A tyrosine on a β-strand marked the binding site on the target, a HicB-like antitoxin domain protein, with leucines and charged side chains nearby. The binder was a nanobody, numbered here sequentially along its chain. Every structure and outcome below was a computer model's prediction, and none was measured at the bench.

Target: MKKRLIVYPAIFDDTANKPGVYSVTFPDVPDALTYGNSLAEALERAPETLGLSLYELEKLPTPSDLNQLRTSNPNSTVNLVSVDLEHIKSQAKIKNTIH

Starting nanobody: EVQLVESGGGLVQPGGSLRLSCAASGRIILIKAMAWYRQAPGKGRELVAGITRGGRTKYADSVKGRFTISRDNAKNTLYLQMNSLRPEDTAVYYCVAIDAGVDYYGRFSPDVEGYWGQGTLVTVSS

This is the structural model for those sequences.
């Protein structure tokens, strides 16, 4: 089965939360929001959150420039997040069928 | 840690209108979607309308064209405008906020995990 990898920048921010709690937002994907109780957990959850927000869209948004976002968000961690949309579609179909 | 306060329910004649409100407070920065559910006597809960953080909406087929969900981000308030009400719309209406840590796989299930309001009764009767 062919993968469909996509990449979007994400902002990992702990300044509005308790220390160690990171919110994850995607400037290009307003529906994509998650958080983790550590940076590692936030990084782990980000790809699925991104994919679940995108897999049903007909037209995908254009990704923002990573360096520009880092300049605009100096107190946050800004990184690229990738996800396989075909995997997300498969997992979402299984979940919808089982429940 | 998220509190939801519903208002606007009541008794209305068929064909009438009501506007439900749900004020959200607490840890609202981490809410990724909000919805209205309803439960009629003797029935299970069902989605009425949902709205995502980015503004995408979803409606139950039974309410499309009659109900409008909206959100005022500045006031952290969710609304449901209900027009052309019918007796079968009689139910307790619940406001639900879905925490960003909950996976819902792009849908609003009857058992959605989230913060639930107390409910507000809507009765449509002559």
């Amino acid at each position: 089965m062919k993968k469909r990898l996509i990449v979007y920048p994400a902002i990992f921010d702990d300044t509005a939360n308790k220390p160690g709690v990171y919110s994850v937002t995607f400037p290009d994907v307003p529906d994509a929001l998650t958080y983790g109780n550590s940076l590692a957990e936030a990084l782990e959850r980000a790809p699925e959150t991104l994919g679940l927000s995108l897999y049903e869209l007909e037209k995908l948004p254009t990704p923002s420039d990573l360096n520009q976002l880092r300049t605009s968000n100096p107190n946050s961690t800004v990184n690229l997040v990738s996800v396989d949309l075909e995997h997300i579609k498969s997992q979402a179909k299984i979940k919808n069928t089982i429940h | 840690e998220v509190q939801l306060v519903e208002s606007g329910g009541g008794l209305v004649q068929p064909g009438g209108s009501l506007r439900l409100s749900c004020a959200a407070s607490g840890r609202i920065i981490l809410i990724k979607a909000m919805a209205w559910y309803r439960q009629a006597p003797g029935k299970g809960r069902e989605l009425v309308a949902g709205i995502t953080r980015g503004g995408r909406t979803k409606y139950a087929d039974s309410v499309k064209g009659r109900f409008t969900i909206s959100r005022d981000n500045a006031k952290n308030t969710l609304y449901l405008q209900m027009n052309s009400l019918r007796p079968e719309d009689t139910a307790v209406y619940y406001c639900v906020a879905i925490d960003a840590g909950v996976d819902y796989y792009g849908r609003f299930s009857p058992d959605v995990e989230g913060y639930w309001g107390q409910g507000t009764l809507v009765t449509v009767s002559s």

The starting nanobody served as the initial running best. The first candidate carried I31W in CDR1, where Ile31 only grazed target Leu33. Engineered into the running best, the mutation loosened predicted binding. The tryptophan could not be placed reliably, leaving the cause unclear.

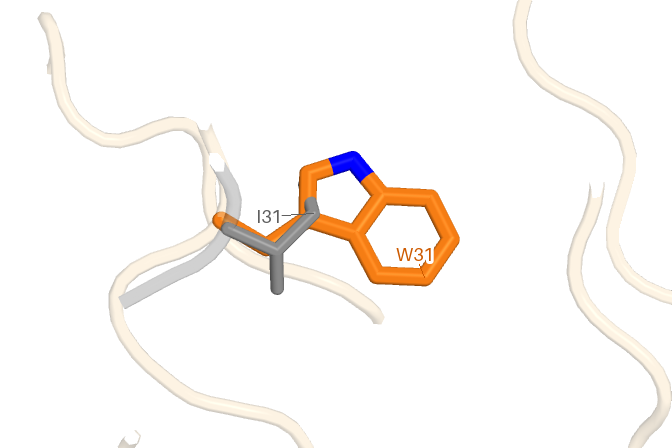
I31W, with the old side chain gray and the new orange; target residues, blue in other close-ups, were too distant to draw. Here and below, any dashes link polar atoms that lie close in one sampled model; some don't hold up in repeat predictions, and the text doesn't count them.

G54H and R107T came together. In CDR2, the Gly54 backbone hydrogen-bonded to target Asp31; in CDR3, Arg107 lay against target Asn96 and His99 and hydrogen-bonded to both. The pair rendered the modelled binder far less sticky. No dependable pose emerged, and neither mutation could be blamed alone.

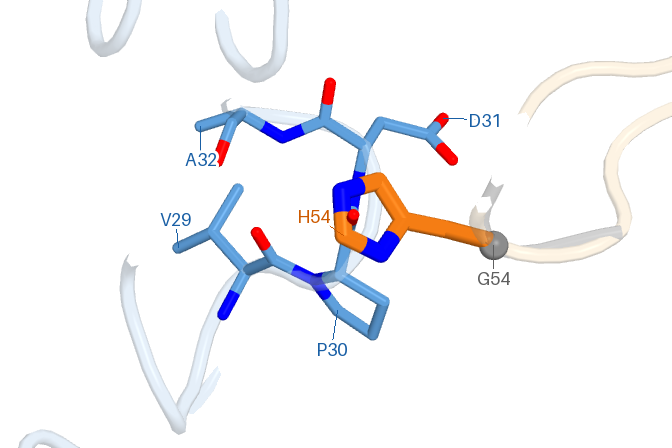
G54H, overlaid on the earlier pose, beside target Pro30 and Asp31.

A100S altered a CDR3 alanine that nestled against target Leu33, Thr34 and Tyr35, its backbone hydrogen-bonded to Thr34. Judged against the running best, the predicted hold was looser. The geometry was uncertain, but a hydroxyl may have been costly to bury among these largely nonpolar neighbours.

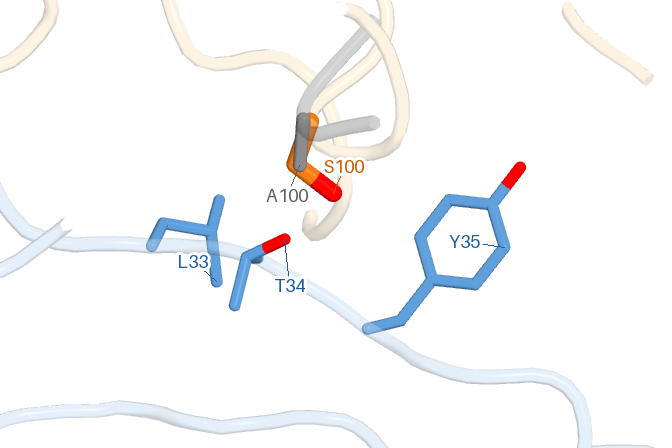
A100S with target Leu33, Thr34 and Tyr35.

G54Y and R107L again replaced the glycine bonded to target Asp31 and the arginine on target Asn96 and His99. Together they weakened computed binding and left the pose unsettled. A ring at position 54 may have crowded CDR2, though this was never tested separately.

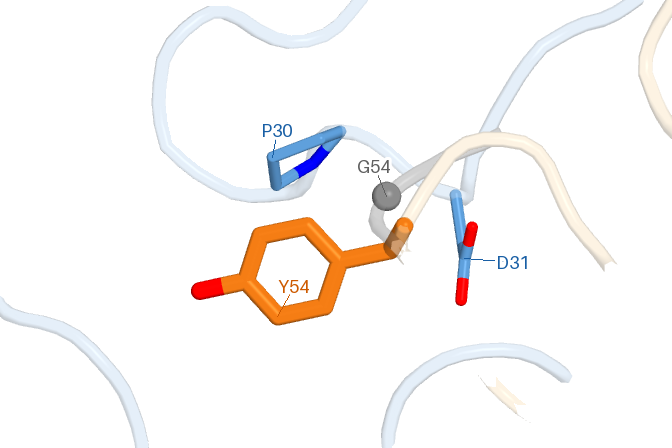
G54Y near target Pro30 and Asp31.

G101F added a ring where CDR3 Gly101 merely brushed target Thr34, Tyr35 and Arg45. It made the binder stickier in the prediction and became the running best. Phe101 rested on target Tyr35, Glu41 and Arg45, with a backbone hydrogen bond to Arg45. Covering this surface probably outweighed the packing lost between binder Tyr105 and target Glu48.

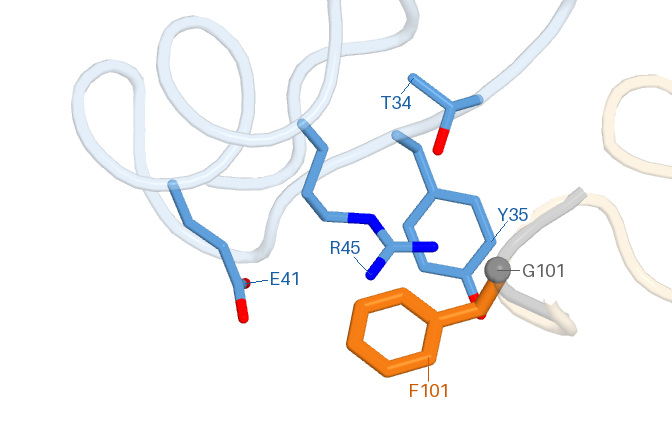
G101F among target Thr34, Tyr35, Glu41 and Arg45.

Y105L replaced a CDR3 tyrosine that hydrogen-bonded to target Glu48 and leaned on Leu52, Ala92 and Lys95. The candidate's modelled hold was far looser. Its placement was unreliable, but leucine offered neither a hydroxyl nor a broad ring, and either may have mattered against these helices.

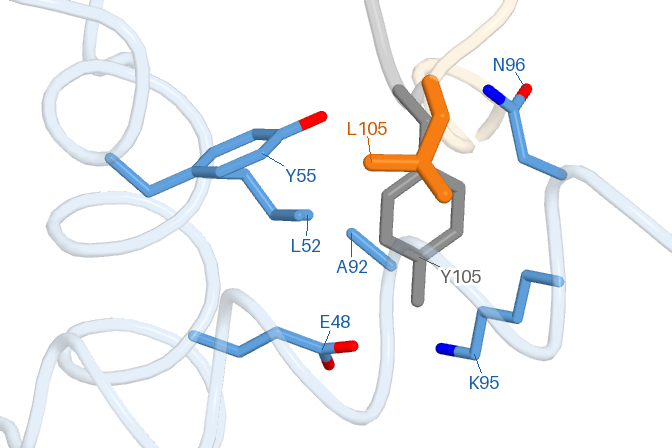
Y105L with target Glu48, Leu52, Ala92 and Lys95.

R27F and L30W changed CDR1, where Arg27 now only skimmed target Tyr35 and Leu30 pressed against it. The mutations greatly loosened predicted binding. Without a trustworthy pose, the bulk of tryptophan could not be separated from the loss of arginine.

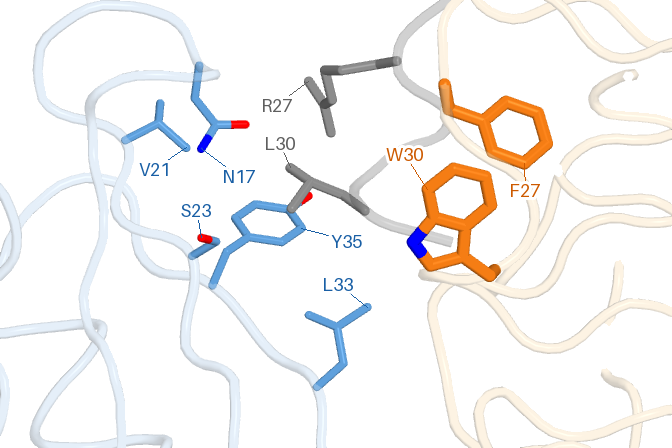
R27F and L30W, overlaid on the earlier pose, near target Asn17, Val21, Ser23 and Tyr35.

D99N and Y105F altered two polar groups in CDR3. Asp99 touched and hydrogen-bonded to target Tyr35, while Tyr105 bonded to target Glu48 and lay on Leu52, Ala92 and Lys95. The pair left the binder far less sticky in the model, with no clear pose. Since both shapes were nearly preserved, the missing charge or hydroxyl was a likely cause.

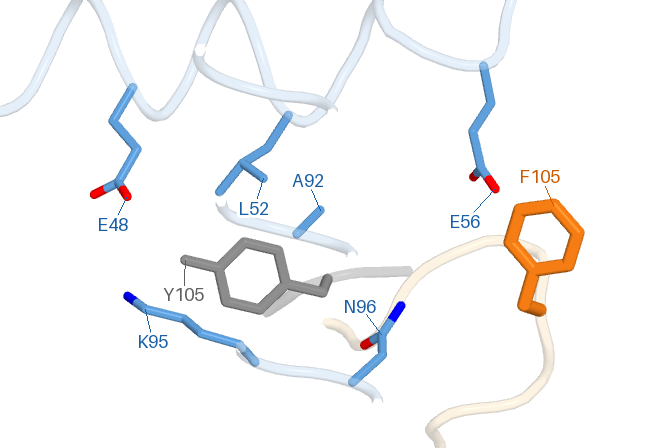
Y105F, overlaid on the earlier pose, with target Glu48, Leu52, Ala92 and Lys95.

D99E lengthened the acidic side chain bonded to target Tyr35 by one carbon. Compared with the running best, the expected hold was far looser. The new contacts were uncertain, but charge alone evidently did not suffice, suggesting that aspartate's shorter reach mattered.

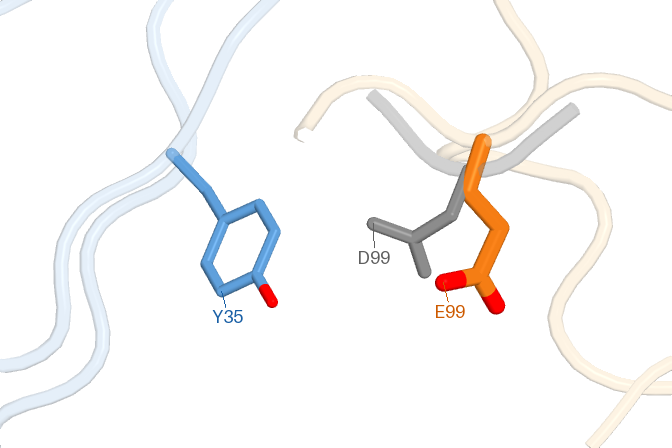
D99E beside target Tyr35.

I31Y returned to the isoleucine that grazed target Leu33. The mutation loosened computed binding. Tyr31 likewise hardly met Leu33, but contacts shifted elsewhere. Binder Arg56 gained a salt bridge to target Glu56, and Phe101 reached target Gly36 and Asn37, while binder Leu30 and Asp99 both let go of Tyr35. The larger residue seemed to have displaced the loops from more valuable contacts.

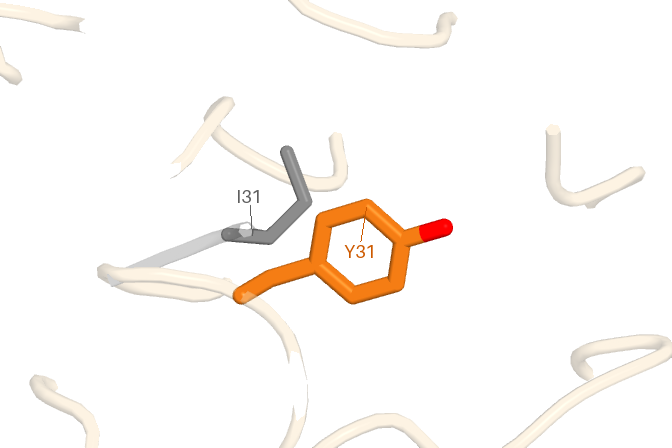
I31Y, with no target residue near enough to draw.

F101Y and R107S changed the ring on target Tyr35, Glu41 and Arg45, and an arginine that by now scarcely reached target Asn96. They rendered the modelled binder stickier, and both were carried forward. Tyr101 kept the earlier contacts and added a hydrogen bond to Glu41, while Ser107 made no lasting contact. The new bond plausibly helped, although trimming the flexible arginine might also have contributed.

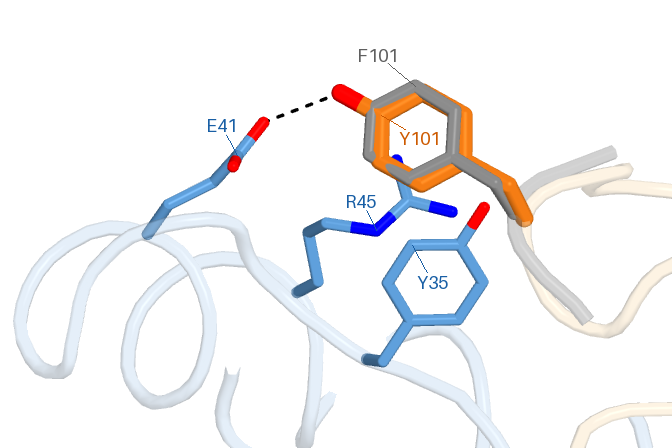
F101Y with target Tyr35, Glu41 and Arg45.

R53K and G54A were neighbours in CDR2. Arg53 hydrogen-bonded to the backbone of target Pro30 and lay along Leu33, and the Gly54 backbone bonded to target Asp31. The candidate's predicted hold was looser. Ala54 kept its backbone bond and touched Pro30, but Lys53 only brushed Asp31 and Leu33. This pointed to the loss of arginine's flat, hydrogen-bonding tip, without isolating it.

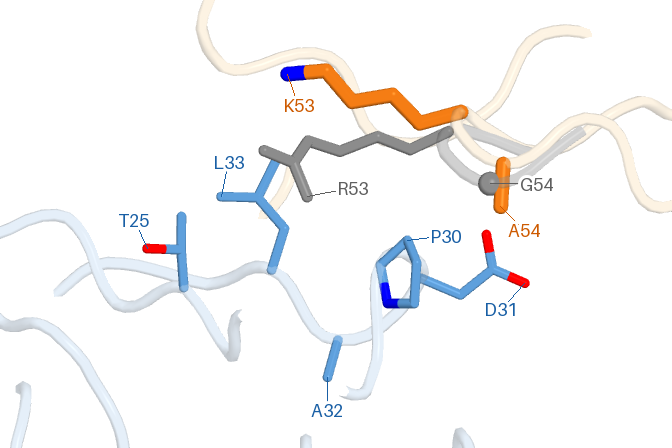
R53K and G54A near target Pro30, Asp31 and Leu33.

T52H and A100V enlarged CDR2 Thr52, which touched and hydrogen-bonded to target Asp31, and Ala100, seated on target Leu33, Thr34 and Tyr35. Built into the running best, they sharply weakened predicted binding. No credible pose remained, and crowding at either position could have been responsible.

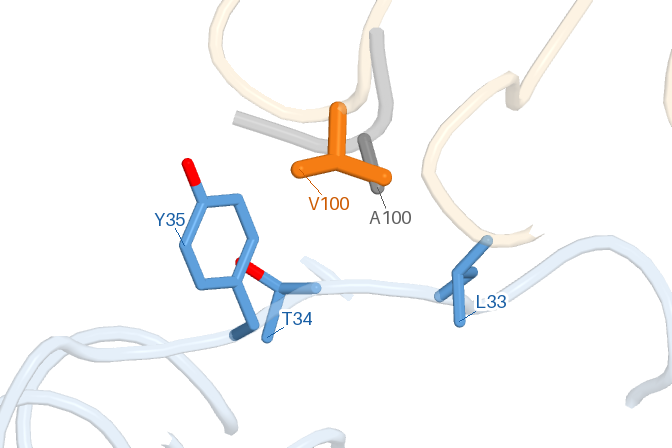
A100V with target Leu33, Thr34 and Tyr35.

Y101G and Y104G removed two CDR3 rings, one on target Tyr35, Glu41 and Arg45, the other on target Leu52. The binder was computed to be far less sticky. It could not be positioned reliably, probably because the glycines gave up packing surface and made the loop more flexible.

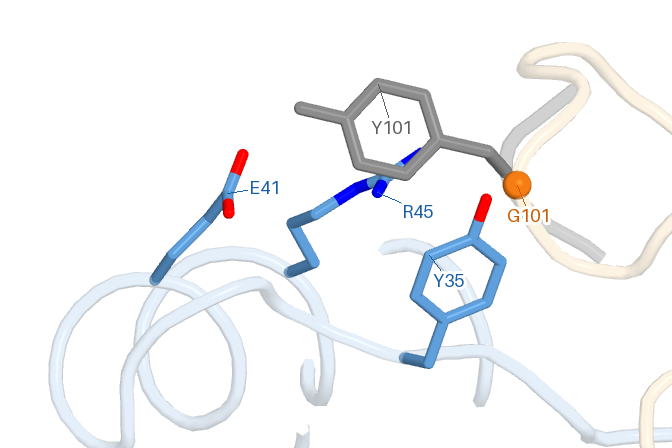
Y101G near target Tyr35, Glu41 and Arg45.

Y101I exchanged only the tyrosine that covered target Tyr35 and Arg45 and bonded to Glu41. Against the running best, the modelled hold was far looser. With the pose in doubt, one possibility was that isoleucine, which branches next to the backbone, fitted the loop poorly.

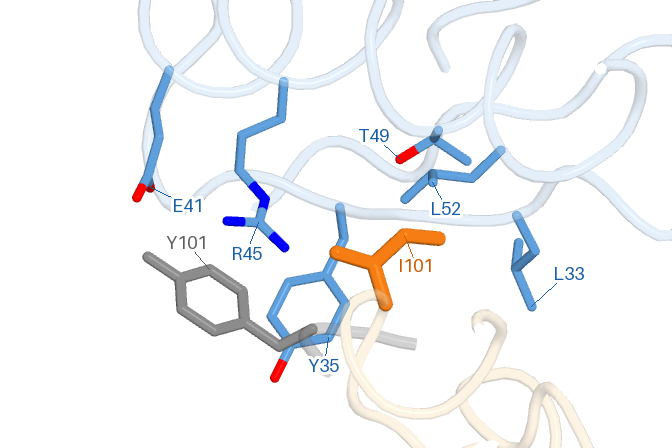
Y101I, overlaid on the earlier pose, with target Tyr35, Glu41 and Arg45.

Y101L and G106R replaced that same tyrosine and a CDR3 glycine with no steady partner. The mutations tightened predicted binding, giving a new running best. Leu101 packed against target Tyr35 and Arg45 without tyrosine's hydrogen bonds, and Arg106 found no persistent contact. Elsewhere, binder Tyr104 gained target Tyr55, Ala100 lost its backbone bond to target Thr34, and Asp103 no longer sat near the like charge of target Glu48. The loop may have resettled with less repulsion, through either mutation or both.

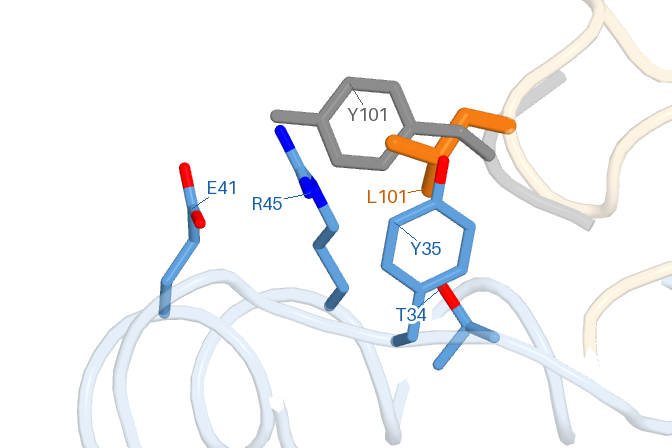
Y101L among target Thr34, Tyr35, Glu41 and Arg45.

R53T and L101F shortened the arginine on target Pro30 and Leu33 and swapped the leucine on target Tyr35 and Arg45 for a ring. They made the binder far less sticky in the prediction, with no settled pose. Because Phe101 had been accommodated earlier, suspicion fell mainly on losing Arg53.

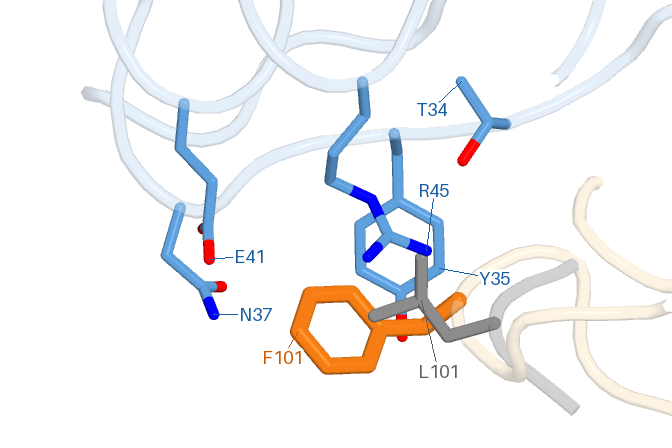
L101F with target Tyr35, Glu41 and Arg45.

R53S and Y104F changed that arginine again and took the hydroxyl from a tyrosine lying on target Leu52 and Tyr55. The candidate's computed hold was far looser. Its contacts were unresolved, but the result again suggested a need for arginine at 53, without clearing Y104F.

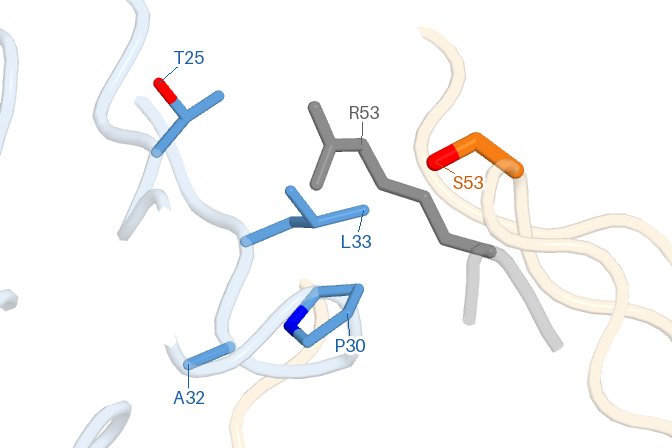
R53S near target Thr25, Pro30, Ala32 and Leu33.

L30F enlarged the CDR1 leucine that rested on target Tyr35. Engineered into the running best, it tightened predicted binding and was kept. Phe30 retained Tyr35 and also reached target Asn17, Val21 and Ser23, so its flat ring probably covered strand surface that leucine had left open.

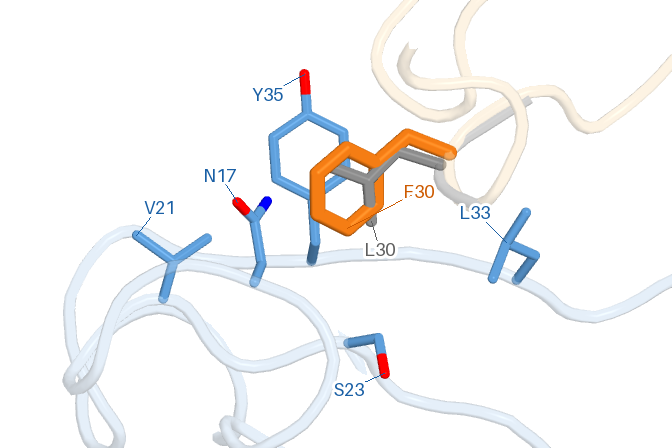
L30F with target Asn17, Val21, Ser23 and Tyr35.

This candidate was the best overall. It carried L30F, G101L, G106R and R107S, had a confidently modelled interface, and was predicted to bind far better than the starting nanobody.

Final nanobody: EVQLVESGGGLVQPGGSLRLSCAASGRIIFIKAMAWYRQAPGKGRELVAGITRGGRTKYADSVKGRFTISRDNAKNTLYLQMNSLRPEDTAVYYCVAIDALVDYYRSFSPDVEGYWGQGTLVTVSS

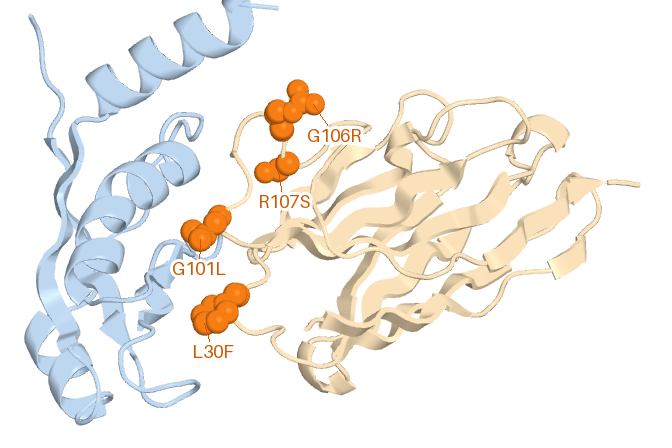
The final complex, with the target pale blue, the binder pale orange, and side chains differing from the start as orange spheres.

The predictions favored a binder that surrounded target Tyr35, using phenylalanine at 30, a short hydrogen-bonding aspartate at 99, a small alanine at 100, and leucine or an aromatic ring at 101 reaching target Arg45. They also favored keeping binder Tyr104 on target Leu52 and Tyr55, and Tyr105 on target Ala92 and Lys95. In CDR2, the preferred arrangement held target Asp31 through Thr52, the Gly54 backbone and a salt bridge from Arg56, while Arg53 spanned target Pro30 and Leu33.

Single mutations argued against large rings at binder position 31, serine at 100, glutamate at 99, glycine or isoleucine at 101, and leucine at 105. Paired mutations argued, less certainly, against replacing Arg53 or Tyr104 and against adding bulk at 52, 54 or 100.